# Minibinder mutations at the surface of a Mytilus CTCK domain-containing protein

Target, a CTCK domain-containing protein from Mytilus: MSQMRTLLHIICIIQSLHVVFSQNENMCAHKETVMTITRSIEVSLEGNIGQVECTGRVTVKQCEGTCVSKAKPSGNSETGMERTCHCCRETGQTSKTVILDECYDGTELIPDFKPTTSITEPSGCSCSQCRN

Starting binder, an 83-residue minibinder: DERPRNIVNLYKFRLRRLLRRLEATDDKEEKRYLLYKLFRLLFKFREHIEEHFGDEPEGEEFFEEWEELYREVRRKFREFMAE

The predicted pose of the binder on its target:
């Protein structure tokens, strides 16, 4: 019992130190994720404009991770602190066409009605200055 | 602006939904209203096919589907008038 508690405490300390060291390196990644897109699609029938509710699943790229930031004393700044702050951000954007394959007119699924919509996704990711 | 083929499928879907409702109701005033809507929708559906597929080989299938729906609605109308 005592030896097991000691090992658990050591493992927790090691894990805590590993997290701290990982925060000292940029870990900004350009990763794939699956998201569900929901859109109201405007259709014109009988000369009237109506709405059809559509969903689709799509694999997209996102920027995810941590970036190194520091604050240290400075004698040359008005605040007394010199700060560097970086955020994991897109370096550019691209458009992607998404097929919406489940569309409802009211509560019923419309067979063979599969419109497309456009979304934007990151073309790349890097650590850069954070914005307000 | 959806692709014209998607709109064909939406017209067919709405017509069949109205036909199901027409078959499910016993209210004579509701039947009259549904028949009016069905004929109006058939007319707009025909205009859509003619506009986008009128001289196209693939339009022939759409016109055949339209005629099938039209004959069904016309039969329901005759039954309604005979009450």
């Amino acid at each position: 019992m005592s030896q097991m508690r000691t090992l658990l405490h050591i493992i927790c300390i090691i894990q805590s130190l590993h997290v701290v060291f990982s925060q000292n390196e940029n870990m900004c990644a350009h990763k794939e994720t699956v998201m569900t897109i929901t859109r109201s699609i405007e259709v014109s029938l009988e000369g009237n404009i109506g709405q059809v509710e559509c969903t689709g699943r799509v694999t997209v790229k996102q920027c995810e991770g941590t970036c190194v930031s520091k604050a240290k004393p400075s004698g040359n700044s008005e605040t007394g602190m010199e700060r560097t702050c970086h955020c994991c951000r897109e370096t550019g954007q691209t458009s992607k066409t998404v097929i919406l394959d489940e569309c409802y007119d009211g509560t019923e699924l419309i067979p063979d009605f599969k419109p497309t919509t456009s979304i934007t996704e990151p073309s790349g990711c890097s650590c850069s200055q954070c914005r307000n | 602006d959806e692709r014209p083929r998607n709109i064909v499928n939406l017209y067919k879907f709405r017509l069949r939904r109205l036909l199901r409702r027409l078959e499910a109701t016993d209210d004579k005033e509701e039947k009259r209203y549904l028949l009016y809507k069905l004929f109006r929708l058939l007319f707009k559906f025909r205009e859509h096919i003619e506009e986008h597929f009128g001289d196209e080989p693939e339009g022939e299938e759409f016109f055949e589907e339209w005629e099938e729906l039209y004959r069904e609605v016309r039969r329901k109308f005759r039954e309604f008038m005979a009450e």

The site combined strand and loop residues. Binder helix 1 lay against hydrophobic target residues Val43, Leu45, Ile110 and Phe113 and acidic target residues Asp105, Glu108 and Asp112, while helix 2 reached target Glu46. All structures and binding outcomes here were computed, not measured.

A script chose the mutations, and each mutant was compared with the parent sequence, the best design up to that point. Residues not marked as the target's belong to the binder.

## The middle of helix 1

The first mutant had glutamate in place of Leu10, which had packed against target Val43, Leu45, Ile110 and Phe113. It was predicted to underperform the parent sequence by a wide margin and was discarded. No reliable bound arrangement emerged, probably because burying a charge among hydrophobic side chains is costly.

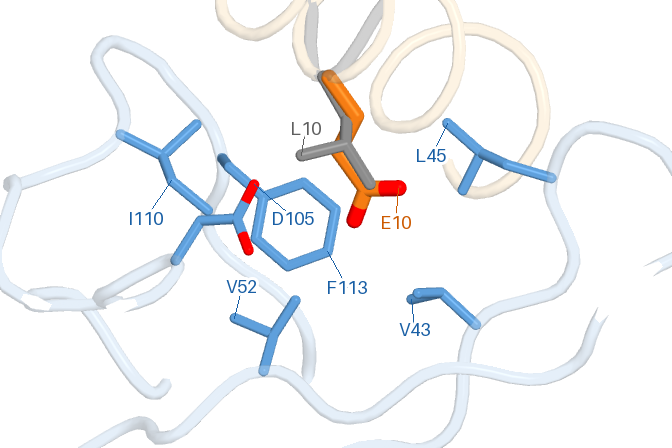
Glutamate (orange) in place of Leu10 (gray), overlaid on the parent's pose, with target residues in blue, including Val43, Leu45, Ile110 and Phe113. Here and below, any dashes link polar atoms that lie close in one sampled model; the discussion ignores those that don't recur across predictions.

The next mutant carried phenylalanine in place of Leu10, tyrosine in place of Arg14, tryptophan in place of Arg20 and alanine in place of Leu41. Besides the Leu10 contacts, these positions had supplied packing against target Leu45 and a salt bridge to target Asp105 (Arg14), a salt bridge to target Glu108 (Arg20), and packing against target Glu46 (Leu41). It engaged the target far less strongly in the prediction and was rejected. Its placement was uncertain; crowding or lost charge pairing could have been responsible.

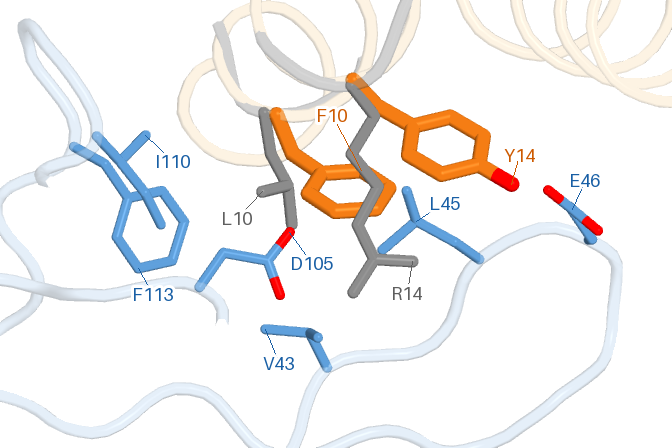
Phenylalanine in place of Leu10 and tyrosine in place of Arg14, overlaid on the parent's pose near target Val43, Leu45 and Asp105.

Phenylalanine in place of Arg14 was then tested alone, changing the residue that touched target Leu45 and paired with target Asp105. Predicted binding rose, and this mutant became the parent sequence. Phe14 packed against target Val43, Leu45, Asn48 and Ile49. Covering this largely nonpolar patch apparently outweighed losing the salt bridge, a hydrogen bond from Arg17 to the target Asp105 backbone, and some packing by Glu2 and Phe13.

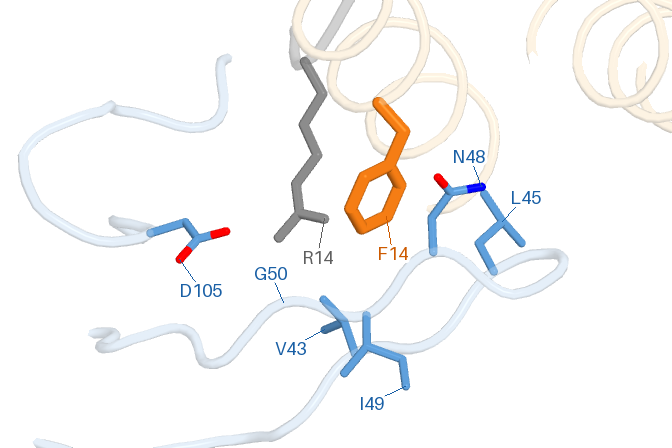
Phenylalanine in place of Arg14, with target Val43, Leu45, Asn48, Ile49 and Asp105.

## The contact face of helix 1 and its neighbours

One mutant combined alanine in place of Asn6, methionine in place of Phe13, tyrosine in place of Phe14 and leucine in place of Arg17. In the parent, Asn6 touched target Phe113 and Lys114 and hydrogen-bonded to the latter's backbone. Phe13 lay against target Asp105, Glu108 and Ile110, Phe14 covered its patch, and Arg17 paired with target Asp105 and Glu108. The mutant was dropped, its predicted binding much worse. No dependable complex was obtained, perhaps because polar anchors were removed while both rings changed.

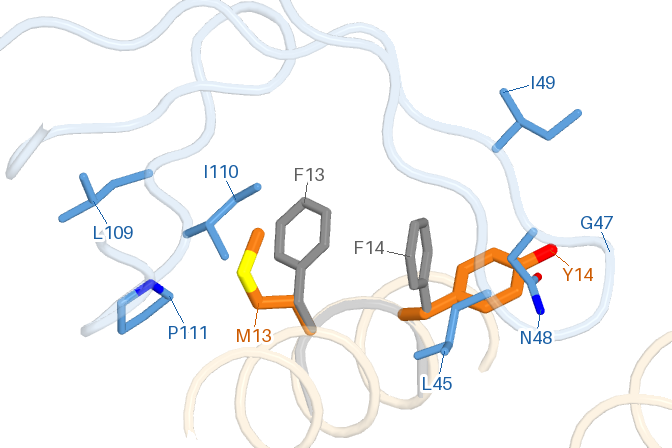
Tyrosine in place of Phe14 and methionine in place of Phe13, overlaid on the parent's pose near target Leu45, Ile49 and Ile110.

Another had histidine in place of Asn6, phenylalanine in place of Tyr11, tryptophan in place of Phe13 and methionine in place of Leu41. Tyr11 had rested on target Leu45, and the others on target Phe113, Ile110 and Glu46, among other residues. These mutations brought a steep decline in predicted binding and were not kept. The pose was unreliable; larger side chains at positions 6 and 13 may have fitted poorly.

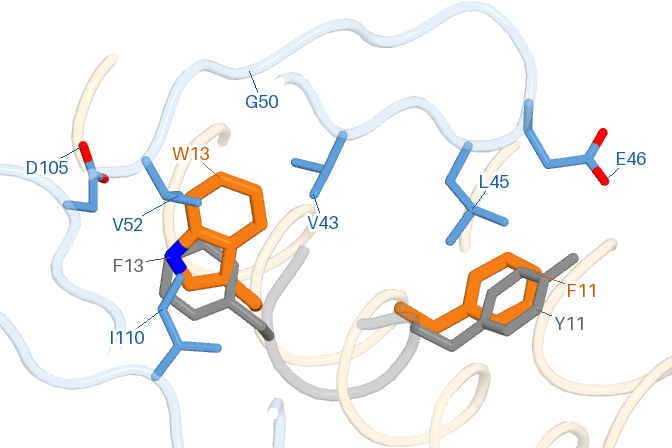
Tryptophan in place of Phe13 and phenylalanine in place of Tyr11, with target Leu45, Asp105 and Ile110.

Alanine in place of Leu10, glutamine in place of Tyr11, valine in place of Phe13 and lysine in place of Phe14 altered the residues covering target Val43, Leu45, Ile49, Ile110 and Phe113. Relative to the parent sequence, they greatly weakened the predicted association and were discarded. The binder found no convincing position, plausibly because so much nonpolar surface had been removed.

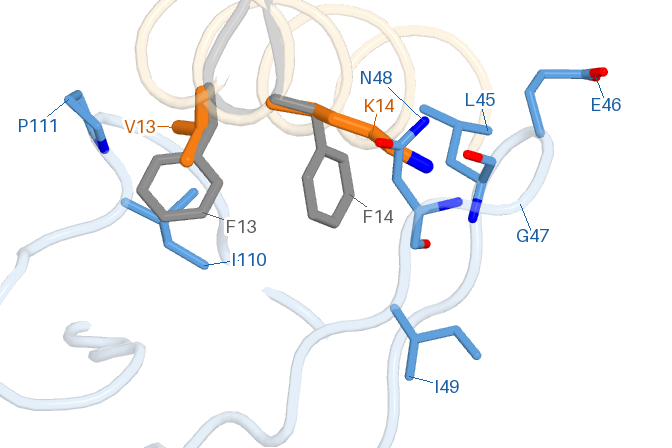
Lysine in place of Phe14 and valine in place of Phe13, overlaid on the parent's pose near target Leu45, Ile49 and Ile110.

Asparagine in place of Phe14 changed only the ring lying against target Val43, Leu45, Asn48 and Ile49. This binder was predicted to fall far short of the parent sequence, which was retained. Asn14 reached only target Leu45, although Phe13 regained contact with target Pro111. A short, polar side chain seemed unable to cover the patch.

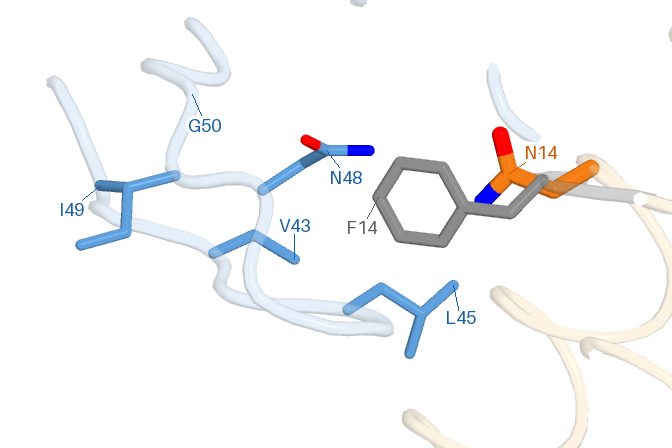
Asparagine in place of Phe14, with target Val43, Leu45, Asn48 and Ile49.

A further mutant had tryptophan in place of Phe13, histidine in place of Phe14, histidine in place of Arg20 and aspartate in place of Lys44. This changed the rings on target Ile110 and Leu45, the partner of target Glu108, and a lysine resting on target Glu46. Modelled engagement was far weaker than the parent's, and the mutant was rejected. Its pose was uncertain, and altered ring packing or an acid beside target Glu46 could have contributed.

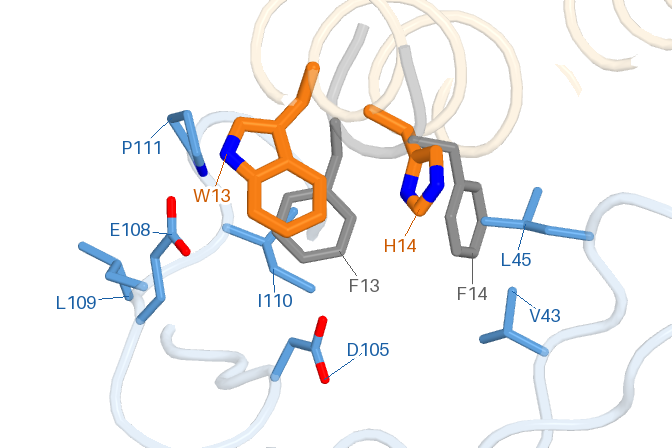
Tryptophan in place of Phe13 and histidine in place of Phe14, with target Val43, Leu45, Asp105 and Ile110.

## Helix 1 along the target loop

Leucine in place of Asn9 replaced a residue that touched target Asp112 and hydrogen-bonded to its backbone. Predicted binding dropped, and Asn9 stayed. Leu9 packed against target Asp112 and Phe113, but Asn6 lost its hydrogen bond and its contact with target Phe113, and Leu10 left target Ile110. New contacts from Tyr11 to target Glu46 and from Phe13 to target Val52 suggested that the bulkier side chain had shifted the helix.

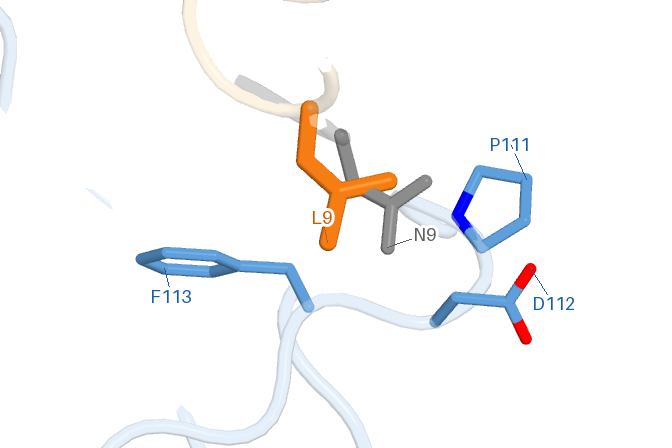
Leucine in place of Asn9, with target Pro111, Asp112 and Phe113.

Phenylalanine in place of Asn6, valine in place of Leu10, lysine in place of Phe13 and asparagine in place of Arg20 changed contacts with target Lys114, Phe113, Ile110 and Glu108. The mutant was set aside as a far poorer predicted binder. With no trustworthy complex, the loss could not be assigned to any one mutation.

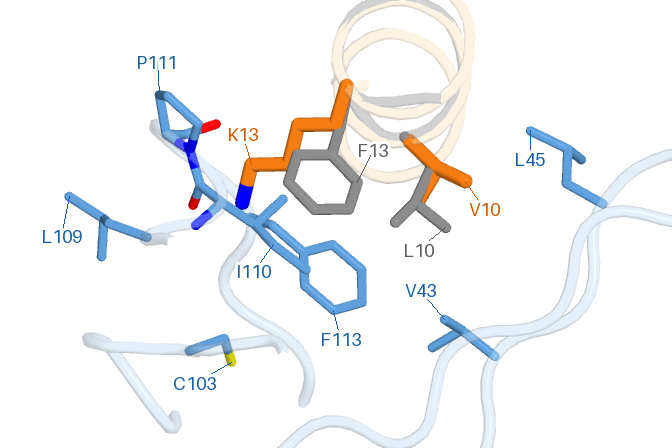
Lysine in place of Phe13 and valine in place of Leu10, overlaid on the parent's pose near target Val43, Ile110 and Phe113.

The next mutant had valine in place of Asn9, glutamine in place of Leu10, arginine in place of Tyr11 and leucine in place of Phe13, residues that had touched target Asp112, Val43, Leu45 and Ile110, respectively. The result was a sharp decline in predicted binding, and the parent sequence stood. No reliable pose emerged, consistent with polar groups being poorly tolerated against the hydrophobic surface.

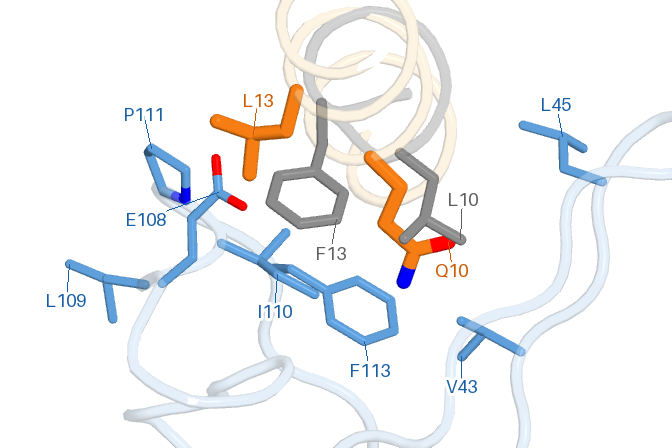
Glutamine in place of Leu10 and leucine in place of Phe13, overlaid on the parent's pose near target Val43, Ile110 and Phe113.

## The charged rim and helix 3

Lysine in place of Arg17 and glycine in place of Lys44 were combined with glutamate in place of both Arg71 and Arg78. Arg17 had paired with target Asp105 and Glu108, Lys44 had touched target Glu46, and the helix 3 arginines had made no lasting contact. Predicted association was essentially unaltered, and the mutations were not adopted. Lys17 kept only the target Asp105 salt bridge, Gly44 merely grazed target Glu46, and Phe14 lost target Asn48. New packing of Arg40 against target Glu46 and Phe13 against target Pro111 may have compensated.

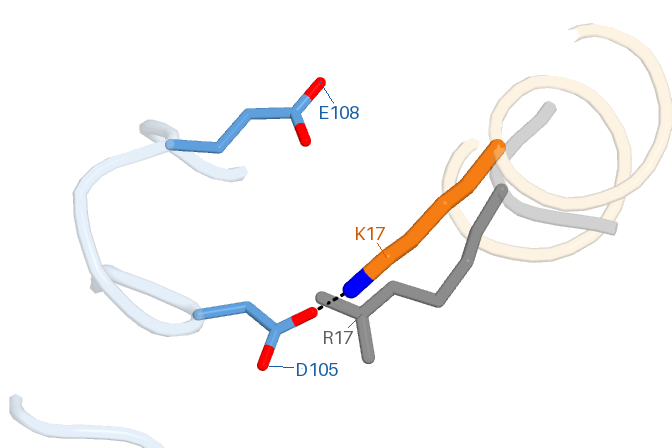
Lysine in place of Arg17, with target Asp105 and Glu108.

Alanine in place of Arg75 changed another helix 3 residue without persistent target contact. This binder was predicted to perform like the parent sequence and was not carried forward. Ala75 also stayed clear of the target, which probably explained the lack of effect.

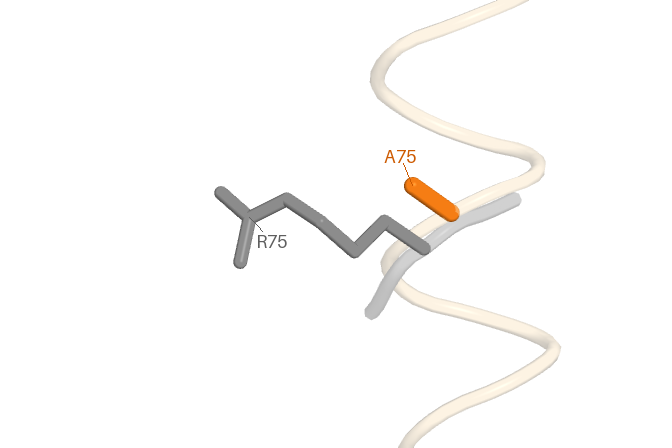
Alanine in place of Arg75, with no target residue near enough to be drawn.

## Contacts along helices 1 and 2

Serine in place of Asn6 shortened the residue that touched target Phe113 and hydrogen-bonded to the target Lys114 backbone. The mutant was predicted to engage the target less strongly and was rejected. Ser6 only brushed target Asp112 and Phe113, and appeared too short to preserve the bond. Leu10 lost target Ile110, and Phe13 and Arg17 lost target Glu108; new hydrogen bonds from Asn9 and Tyr11 apparently did not compensate.

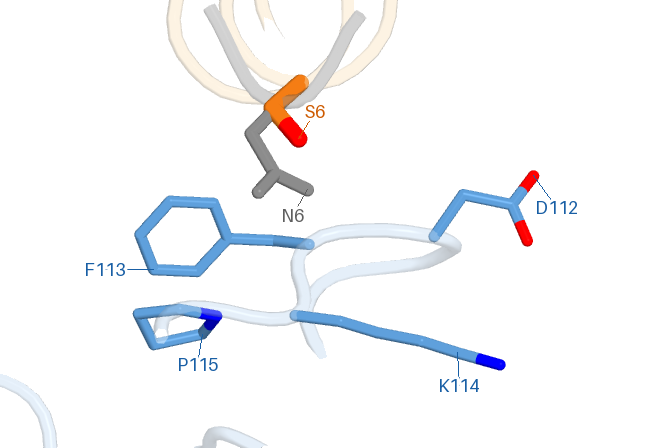
Serine in place of Asn6, with target Asp112, Phe113 and Lys114.

Another mutant carried tyrosine in place of Phe13, isoleucine in place of Leu35, asparagine in place of Lys37 and glutamine in place of Glu72. Phe13 had packed against target Asp105, Glu108 and Ile110, Lys37 had grazed target Asn48, and the others had no stable contact. Predicted binding rose, and all four mutations entered the parent sequence.

Tyr13 preserved the packing and hydrogen-bonded to target Asp105, while Asn37 hydrogen-bonded to target Asn48. Arg17 lost its salt bridge to target Glu108 but bonded to the target Ile49 backbone, and Arg40 bonded to the target Glu46 backbone. Ile35 and Gln72 remained outside the interface. The added hydrogen bonds plausibly explained the gain, though no mutation was tested alone.

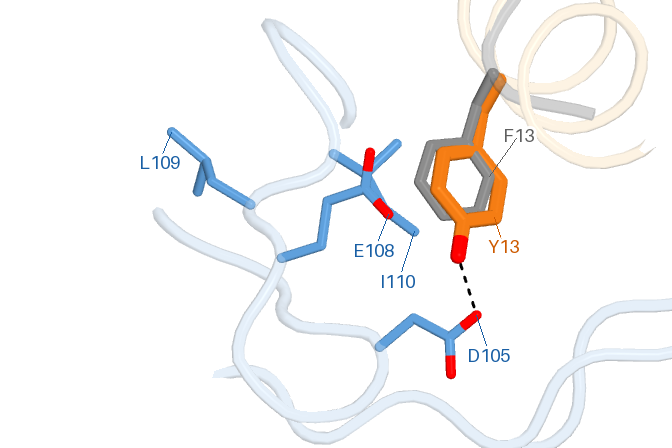
Tyrosine in place of Phe13, with target Asp105, Glu108 and Ile110.

Leucine in place of Asn6, methionine in place of Tyr11, tyrosine in place of Phe14 and lysine in place of Leu41 altered contacts with target Lys114, Leu45, the patch around target Ile49, and target Glu46. The mutant was dropped, with much worse predicted binding. Met11 still touched target Leu45, and Lys41 formed a salt bridge with target Glu46. However, Leu6 packed against target Phe113, Lys114 and Pro115 without hydrogen bonding, Tyr14 reached only target Leu45, and the recently gained hydrogen bonds of Arg17, Asn37 and Arg40 disappeared. Together, these losses probably outweighed the new contacts.

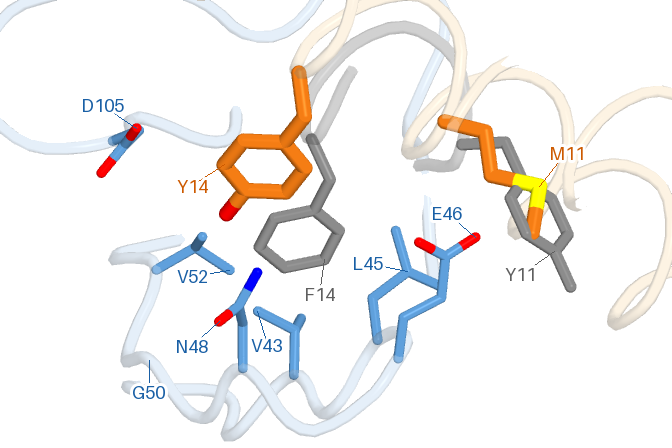
Tyrosine in place of Phe14 and methionine in place of Tyr11, with target Val43, Leu45 and Asn48.

Alanine in place of Asn9 changed a residue that now packed against target Asp112 and Phe113 and hydrogen-bonded to the former's backbone. The mutation yielded an improvement in predicted binding and was kept. Ala9 retained that packing without the hydrogen bond, while Tyr13 lost contact with target Glu108. The contacts alone did not explain the gain. Since leucine had also removed the bond yet fared worse, alanine's small size and helix preference may have mattered.

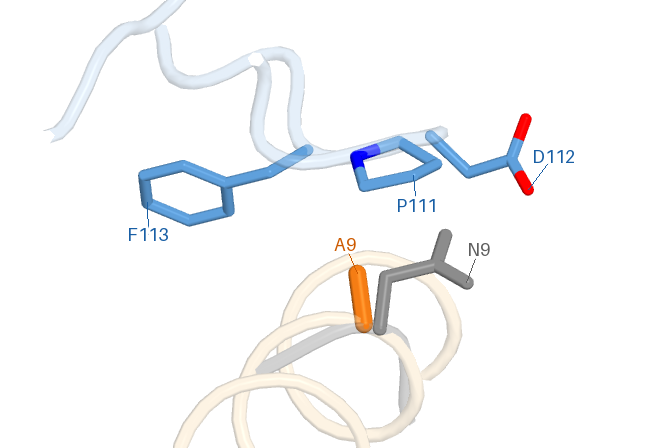
Alanine in place of Asn9, with target Pro111, Asp112 and Phe113.

## The interface as a whole

The best design carried Ala9, Tyr13, Phe14, Ile35, Asn37 and Gln72. It had a confidently modelled interface and was predicted to bind far better than the starting binder.

Its sequence was: DERPRNIVALYKYFLRRLLRRLEATDDKEEKRYLIYNLFRLLFKFREHIEEHFGDEPEGEEFFEEWEELYRQVRRKFREFMAE

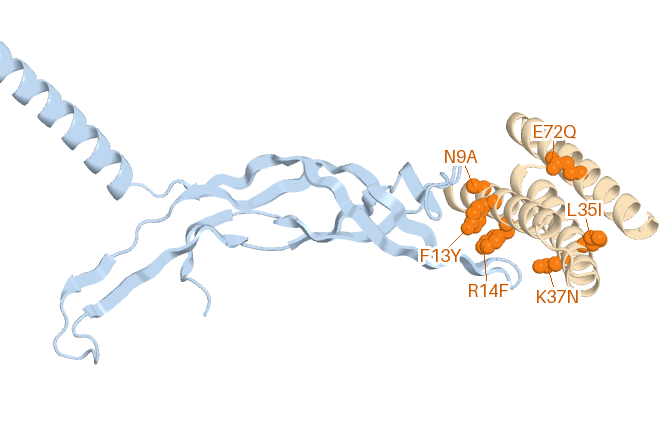
The whole final complex, with the target in pale blue, the binder in pale orange and side chains differing from the start as orange spheres.

The predictions favored a nonpolar centre on helix 1: leucine at position 10 against target Val43 and Phe113, and phenylalanine at 14 across target Val43, Leu45, Asn48 and Ile49, with Tyr11 alongside on target Leu45. Near target Asp112 and Phe113, they favored a small residue at position 9 and asparagine at 6, which reached the target Lys114 backbone.

At the rim, the favored design used polar partners: Tyr13 for target Asp105, Asn37 for target Asn48, Arg17 for the target Ile49 backbone, and Arg20 and Arg40 for target Glu108 and Glu46. Their individual contributions were not isolated, and the helix 3 mutations tried appeared to matter little. The predictions argued against a negative charge at position 10, a short polar residue at 14, leucine's bulk at 9, shortening Asn6, and replacing several central contact residues at once.